# Reading an antibody interface on ribosome-binding factor A

The target, ribosome-binding factor A from Candidatus Doudnabacteria: MSRRTDRVSSLLKQEAGRFLQGMELGAMVTVSKVETSEDLRHAKASITILPSDELTEKMVLAKIAESLYEIQGSINRKLAMKVVPRVAFVVDYSQAYVSRISKLLKQSHEDKDAV

The starting antibody Fv: VH: EVKLEESGGGLVQPGGSMKLSCAASGFTFSDYQMDWVRQSPEKGLEWVAEIRSKPKNYAIHYAESVKGRFTVSRDDSKSSVYLQMNSLRAEDTGIYYCSGNSYYYWGQGTLVTVSA VL: QVVLTQSPGIMSASPGEKVTITCSASSSVNNMYWFQQKPGTSPKLWIYSTSNLASGVPARFRGSGSGTSYSLTISRMEAEDAATYYCQQSLYYPKTFGGGTKLEIK

Backbone model:
């Protein structure tokens, strides 16, 4: 990955994450990584969903799909670029990342002073 | 139509072993996690084991009360999930259900009685 | 592990009454499942992810809550709603169920 695609990926991760936090998704959703194509036309945003049961995952993906035009519009307005990558969302099934998110969720509900 | 059918329950002595089977039909089995849940008058509903789907790398989790004694497995080619139960105790007595798609589908249950 | 405490353990309601069943978690969770069970049958998924009705569940049912406090509400009790209701969390292992609330019709 070039330095330019890395910078774009970081910006997309930040903006997509911010937008998803404002949505009423009924689950904890975090953007774990963004992978941007070399031509900057496409990006894959990997998300983690907690709890990770299949019904919750299906519900979250459906809500994201319903709002995808708005999500992409928000990203386009925030990135001062002539060509902004089209973002697609996929679920991240990494065991290590799921474990970290479970810990953060517990801390968020029981003690808001950390993380 | 989705159907889950448990089998293999019955009477067993303490310390004995038993294998439960659950045959599934009517959905793409390999895409869905499967759980074993048991029910008794004393403890109500109790989660026993989970085996995740292929996209989740078939990850397995057990209730603490059964770790080391029970083994969950699945065979996607037969659309089946299994529970091998060893070193059975009286407190393992109950109706054992298999459940799929995050508890959306349930079988009818199979009775396991552990008694001398 | 997360202990789920349901209240009340048993209750009766007349047709048309509003019914509320509560589920209290010993630690914060981010959603709750609810199951209905009638004698001699398997549990049925009733509400998933706190507030979503499973297929075929009447619109008089509502789920709500966050953190440690969750509820199942029936806006107007009907005779067919008499059953035992269980809450369940799957965020933390081991997955745990509540002890159940037996709802009877008066």
């Amino acid at each position: 990955m070039s330095r330019r695609t890395d910078r774009v990926s970081s910006l997309l991760k930040q903006e997509a994450g911010r937008f998803l936090q404002g949505m009423e998704l009924g689950a904890m959703v975090t953007v774990s990584k963004v992978e941007t194509s070399e031509d900057l036309r496409h990006a894959k945003a990997s998300i983690t969903i907690l709890p990770s049961d299949e019904l919750t995952e299906k519900m979250v993906l459906a809500k994201i799909a319903e709002s995808l035009y708005e999500i992409q519009g928000s990203i386009n307005r925030k990135l001062a670029m002539k060509v902004v990558p089209r973002v697609a969302f996929v679920v991240d099934y990494s065991q290590a990342y799921v474990s970290r998110i479970s810990k953060l969720l517990k801390q968020s509900h029981e003690d808001k002073d950390a993380v | 139509e989705v159907k889950l059918e448990e089998s293999g329950g019955g009477l067993v002595q303490p310390g004995g072993s038993m294998k439960l089977s659950c045959a599934a039909s009517g959905f793409t089995f390999s895409d869905y996690q499967m759980d074993w849940v048991r029910q008794s008058p004393e403890k109500g509903l109790e989660w026993v084991a989970e085996i995740r789907s292929k996209p989740k790398n078939y990850a397995i989790h057990y209730a603490e009360s059964v770790k080391g004694r029970f083994t969950v497995s699945r065979d996607d080619s037969k659309s089946s999930v299994y529970l091998q139960m060893n070193s059975l105790r009286a407190e393992d007595t109950g109706i054992y259900y298999c459940s799929g798609n995050s508890y959306y589908y349930w079988g009818q249950g199979t009775l396991v009685t552990v008694s001398a | 592990q997360v202990v789920l405490t349901q209240s009340p353990g048993i209750m009766s309601a007349s047709p048309g009454e509003k019914v509320t069943i509560t589920c209290s978690a010993s630690s914060s969770v981010n959603n709750m499942y609810w199951f209905q069970q009638k004698p001699g049958t398997s549990p049925k998924l009733w509400i998933y992810s706190t507030s979503n009705l499973a297929s075929g569940v009447p619109a008089r049912f509502r789920g709500s809550g966050s953190g440690t406090s969750y509820s199942l509400t029936i806006s107007r009790m009907e005779a067919e709603d008499a059953a035992t209701y269980y809450c369940q969390q799957s965020l933390y292992y081991p997955k745990t169920f509540g002890g159940g609330t037996k709802l009877e019709i008066k």

The site centres on the target's P51–D53 loop and the helix that follows, E54–M59. Nearby lie G26–M28, L50, and residues from Y93 to L105.

Antibody residues carry H: or L: for the heavy or light chain, numbered sequentially along each; target residues have no prefix. Each step makes one swap in the template, the best design so far. Every structure, and every gain, loss or tie, is computed rather than measured.

## Around L105, E54 and L55

Q: What does L:Y92D do in CDR-L3?

A: The modelled interface holds about level, so the template stays. The tyrosine only grazes L105, and the aspartate finds no lasting partner. The pose shifts and L:Y33 stops packing against D53, but there seems to be little to lose here.

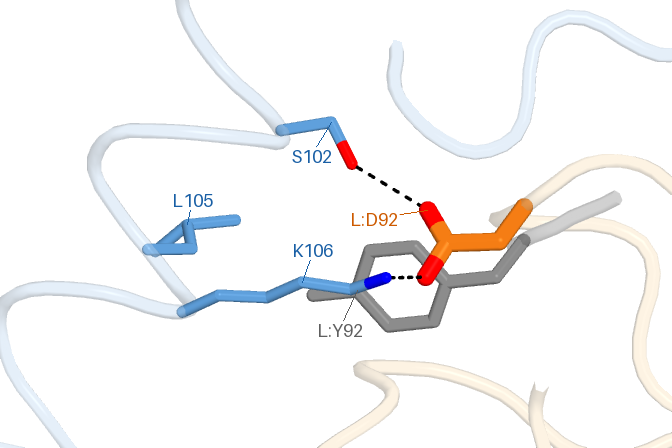
L:Y92D near S102, L105 and K106, with the old side chain gray, the new one orange and the target's residues blue. Throughout, dashed lines are the polar contacts of just the one model drawn; the text goes by what most predictions agree on, which may be fewer bonds.

Q: And H:Y32N, in CDR-H1?

A: Predicted binding is essentially unchanged, and the swap is not kept. The tyrosine rests against E54, whereas asparagine just brushes E54 and K58. As the pose moves, L:Y33 gives up packing on D53 but hydrogen-bonds to T56, and new packing forms at Y93 and M59. These changes may offset one another.

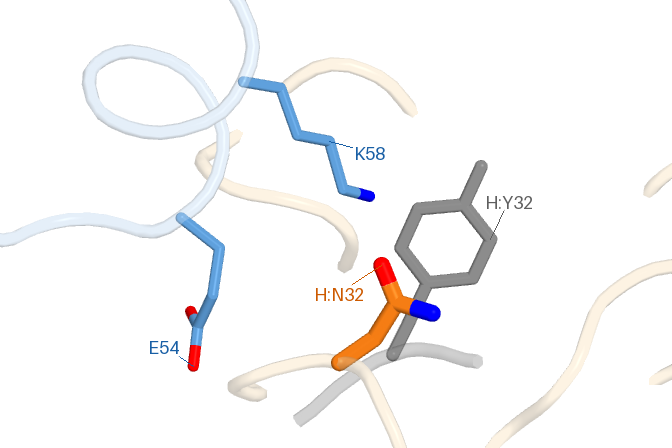
H:Y32N beside E54 and K58.

Q: How does H:Y104R fare in CDR-H3?

A: It is predicted to impair binding and is dropped. The tyrosine lies against L55, while the arginine variant cannot be placed reliably. A charged group is plausibly a poor substitute for a ring covering leucine.

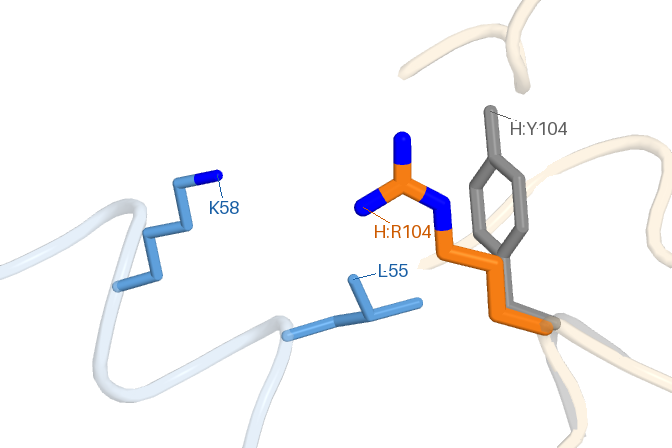
H:Y104R near L55 and K58, overlaid on the earlier design's pose.

Q: What follows from H:Q33N in CDR-H1?

A: The modelled interface improves, making this the template. Both amides pack against E54 and hydrogen-bond to it through their backbone. The differences lie elsewhere: H:S102 gains hydrogen bonds to E54 and H:R52 packs against S52, though L:Y33 loses its packing on D53. The shorter side chain may let its neighbours settle closer.

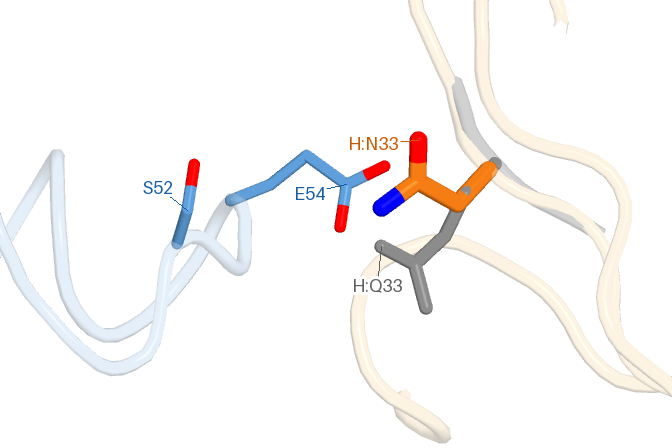
H:Q33N with S52 and E54, the old binder overlaid on the new pose.

Q: What about H:N101Y in CDR-H3?

A: This swap is predicted to stabilize the complex and is carried forward. Asparagine hardly reaches E54 and L55; tyrosine, in a shifted pose, packs against both. Its broad ring probably suits the leucine and the nonpolar stem of the glutamate.

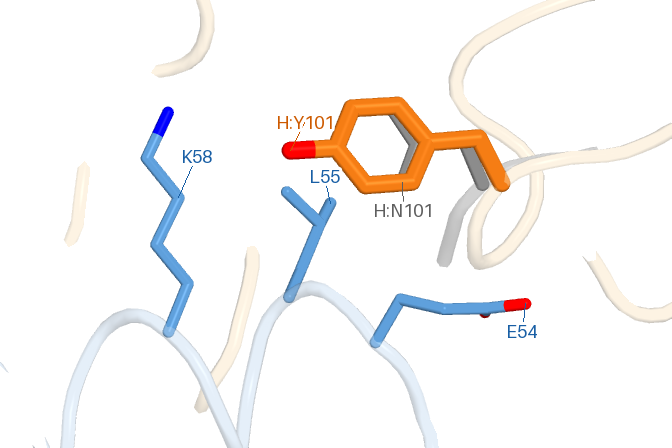
H:N101Y with E54, L55 and K58.

## Beside P51 and K58

Q: What happens with L:S90Y in CDR-L3?

A: The modelled interface deteriorates, so serine stays. Serine only skims P51, whereas tyrosine packs against P51 and D53 and hydrogen-bonds to D53. But the pose shifts, L:N31 and L:L91 lose P51, and L:Y33 loses its hydrogen bond to D53. The ring appears to win contacts at its neighbours' expense.

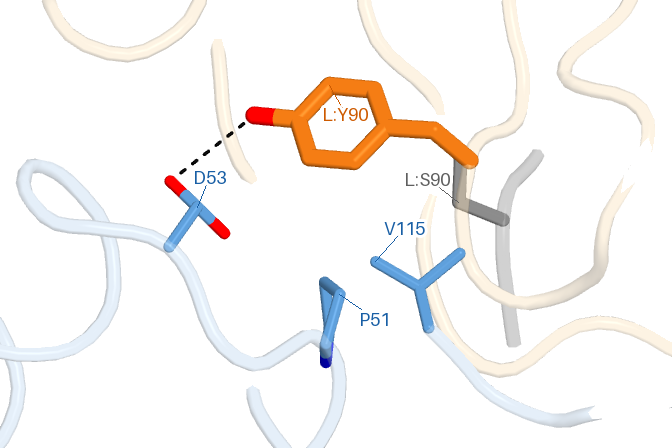
L:S90Y with P51, D53 and V115.

Q: And L:S90D, at the same position?

A: It is predicted to impair binding severely and is discarded. Serine's light touch on P51 gives way to a model with no dependable pose. Repulsion from nearby D53 is a possible cause. Together, the two swaps suggest that this spot suits a small, uncharged residue.

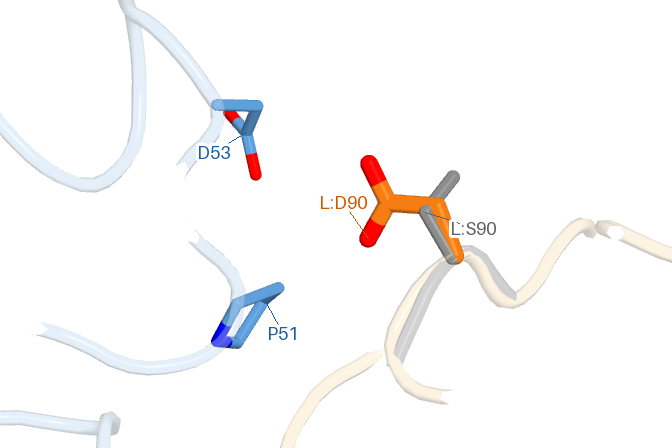
L:S90D near P51 and D53, overlaid on the earlier design's pose.

Q: Where does H:Y101L lead?

A: It is predicted to destabilize the complex, and tyrosine remains. The pose moves, and packing against E54 and L55 dwindles to a glancing contact with K58. Hydrophobicity alone seems insufficient without the ring's reach.

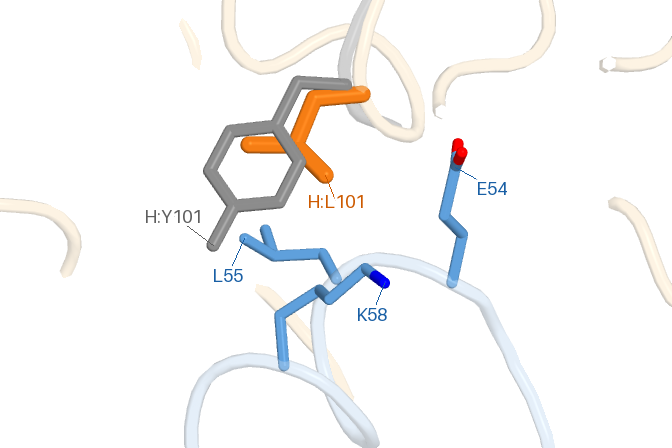
H:Y101L with E54, L55 and K58, the old binder overlaid on the new pose.

## The flanks at Y93 and A27

Q: What does H:K56R do in CDR-H2?

A: The swap is predicted to improve binding and joins the template. Arginine keeps lysine's salt bridge with E57 and its packing against Y93, while trading a hydrogen bond to the S52 backbone for one to Y93. Its wide guanidinium group may serve both partners better. Elsewhere, L:N31 gains a hydrogen bond to T56, and L:Y33 packs against L55.

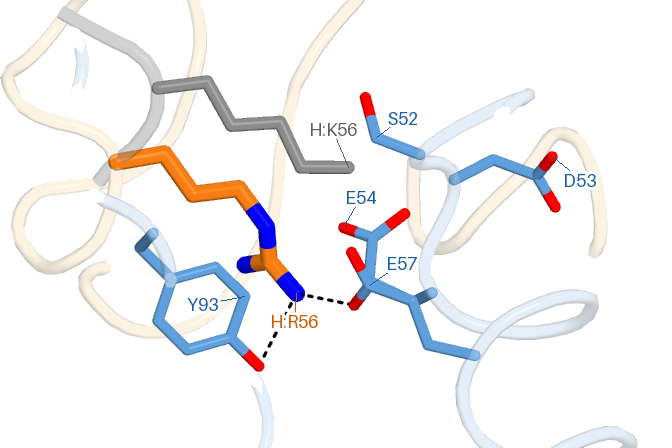
H:K56R with S52, D53, E54, E57 and Y93.

Q: How about L:N30I in CDR-L1?

A: The modelled interface improves, and the template takes the swap. Asparagine touches A27 and hydrogen-bonds to the L50 backbone. Isoleucine forfeits that bond but nestles against A27, L50, P51 and L104, a nonpolar patch that likely prefers a hydrocarbon partner.

Hydrogen bonds also appear from H:N33 to E54, H:Y101 to K58, and the L:L91 backbone to Y97, while H:Y32 loosens from E54.

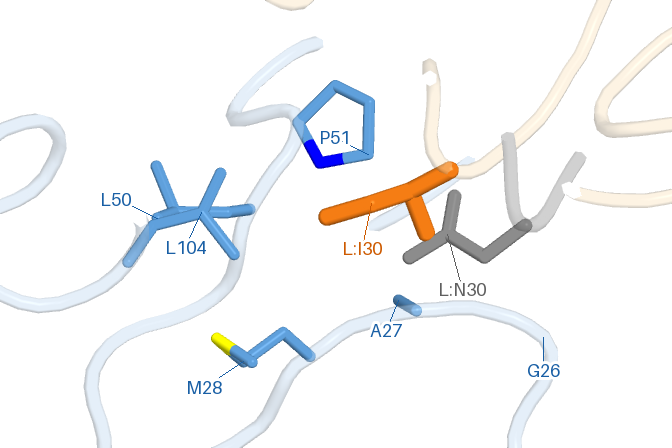
L:N30I among G26, A27, M28, L50, P51 and L104.

## From D53 to M59

Q: What comes of H:S102W in CDR-H3?

A: The modelled interface deteriorates sharply, and the template stands. Serine hydrogen-bonds to the D53 and E54 side chains and to the backbone of E54 and L55, at the start of the helix. With tryptophan, no trustworthy pose emerges. It lacks the hydroxyl and is probably too large for this niche.

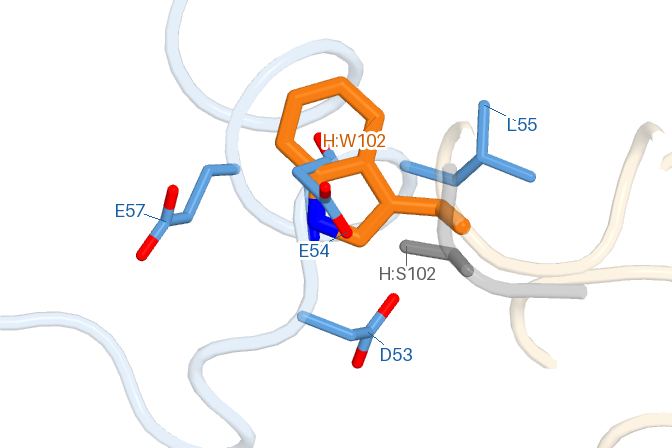
H:S102W near D53, E54, L55 and E57, overlaid on the earlier design's pose.

Q: What is the effect of H:Y32R?

A: Predicted binding stays about the same, so tyrosine is retained. By now it scarcely meets E54, and arginine forms a salt bridge there. However, hydrogen bonds vanish between H:N33 and E54, H:Y101 and K58, and H:S102 and D53. The new charge pair may merely replace what it disturbs.

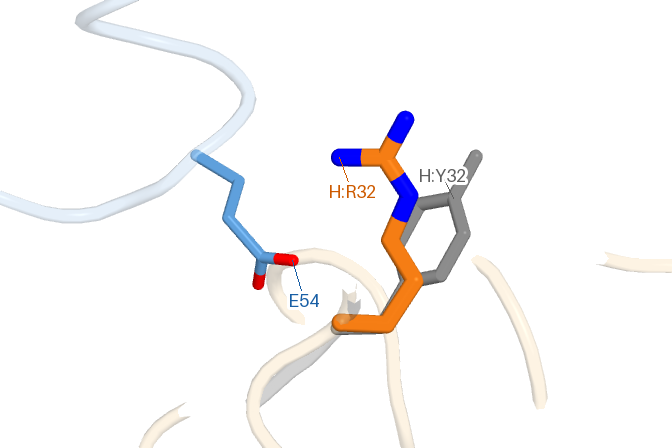
H:Y32R beside E54.

Q: What about the framework swap L:Y48D?

A: It is predicted to destabilize the complex greatly and is set aside. Tyrosine packs against L55; the aspartate variant yields no reliable placement. As at H:104, exchanging a ring for a charge seems to deprive L55 of nonpolar cover.

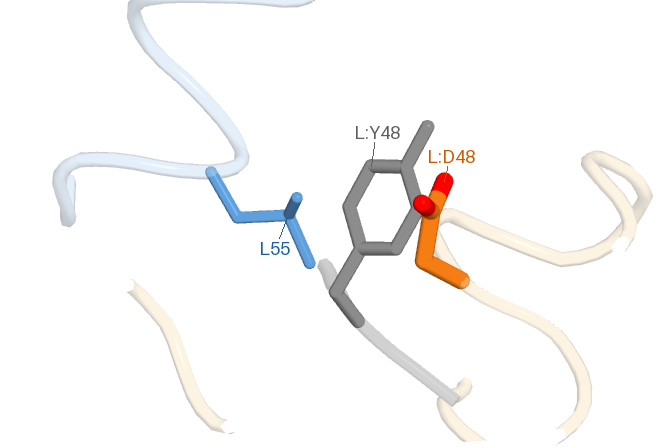
L:Y48D beside L55.

Q: How does L:S49Y play out in CDR-L2?

A: Predicted binding is heavily impaired, and serine stays. Serine hydrogen-bonds to T56 and touches M59. Tyrosine spreads across G26, A27, P51, T56 and M59 but loses that bond. L:Y33 gains a bond to T56, yet L:N31 loses its own, and contacts from H:N33 to E54 and L:Y33 to D53 also suffer. Crowding may outweigh the extra packing.

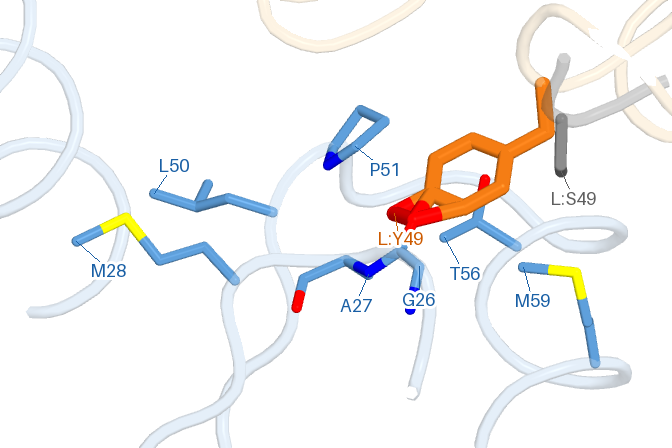
L:S49Y among G26, A27, M28, L50, P51, T56 and M59.

Q: What does H:S102D do?

A: The modelled interface deteriorates steeply, so the swap is left out. Aspartate keeps serine's hydrogen bonds to the backbone of E54 and L55, but loses those to the D53 and E54 side chains and sets its negative charge beside both. Repulsion is the likely cost. H:R56 gains a salt bridge with E54, but H:N33 and H:Y101 lose hydrogen bonds.

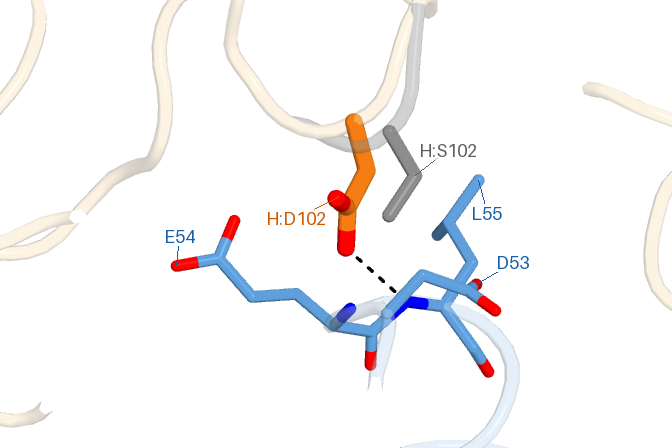
H:S102D with D53, E54 and L55.

Q: How does H:Y101L fare on the current template?

A: It is again predicted to impair binding and is not adopted. Tyrosine now packs against E54 and L55 and hydrogen-bonds to K58, while leucine keeps only the E54 packing. Both ring and hydroxyl appear useful here.

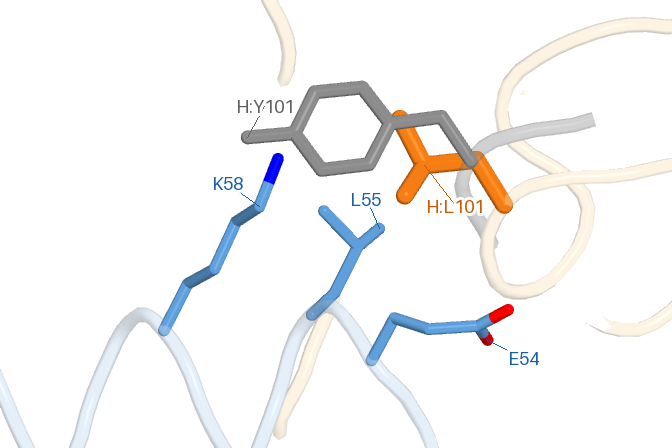
H:Y101L with E54, L55 and K58.

## The whole interface

The best design combines H:Q33N, H:K56R, H:N101Y and L:N30I. It is predicted to bind far better than the starting antibody, and its interface is modelled with confidence.

Its sequence: VH: EVKLEESGGGLVQPGGSMKLSCAASGFTFSDYNMDWVRQSPEKGLEWVAEIRSKPRNYAIHYAESVKGRFTVSRDDSKSSVYLQMNSLRAEDTGIYYCSGYSYYYWGQGTLVTVSA VL: QVVLTQSPGIMSASPGEKVTITCSASSSVINMYWFQQKPGTSPKLWIYSTSNLASGVPARFRGSGSGTSYSLTISRMEAEDAATYYCQQSLYYPKTFGGGTKLEIK

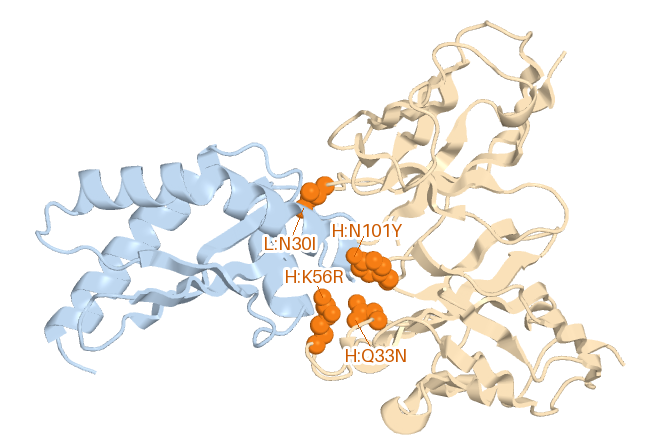
The final complex, with the target pale blue, the binder pale orange and side chains that differ from the start as orange spheres.

So what does this target want? The predictions favor aromatic cover for L55, from tyrosines at H:101, H:104 and L:48, and a hydrophobic residue at L:30, where isoleucine shares the L50, P51 and L104 patch with L:L91.

Around D53, E54 and T56, they favor compact, neutral hydrogen-bonding side chains: asparagine at H:33 and serine at H:102 and L:49, with another serine at L:90. Arginine at H:56 links E57 and Y93. H:32 and L:92 tolerate the swaps tried, without predicted benefit.

The models argue against placing acids near D53 and E54, replacing the rings around L55 with charged residues or, at H:101, leucine, and putting bulky aromatics in those serine positions. Added contacts seem to pay only when the surrounding network largely survives.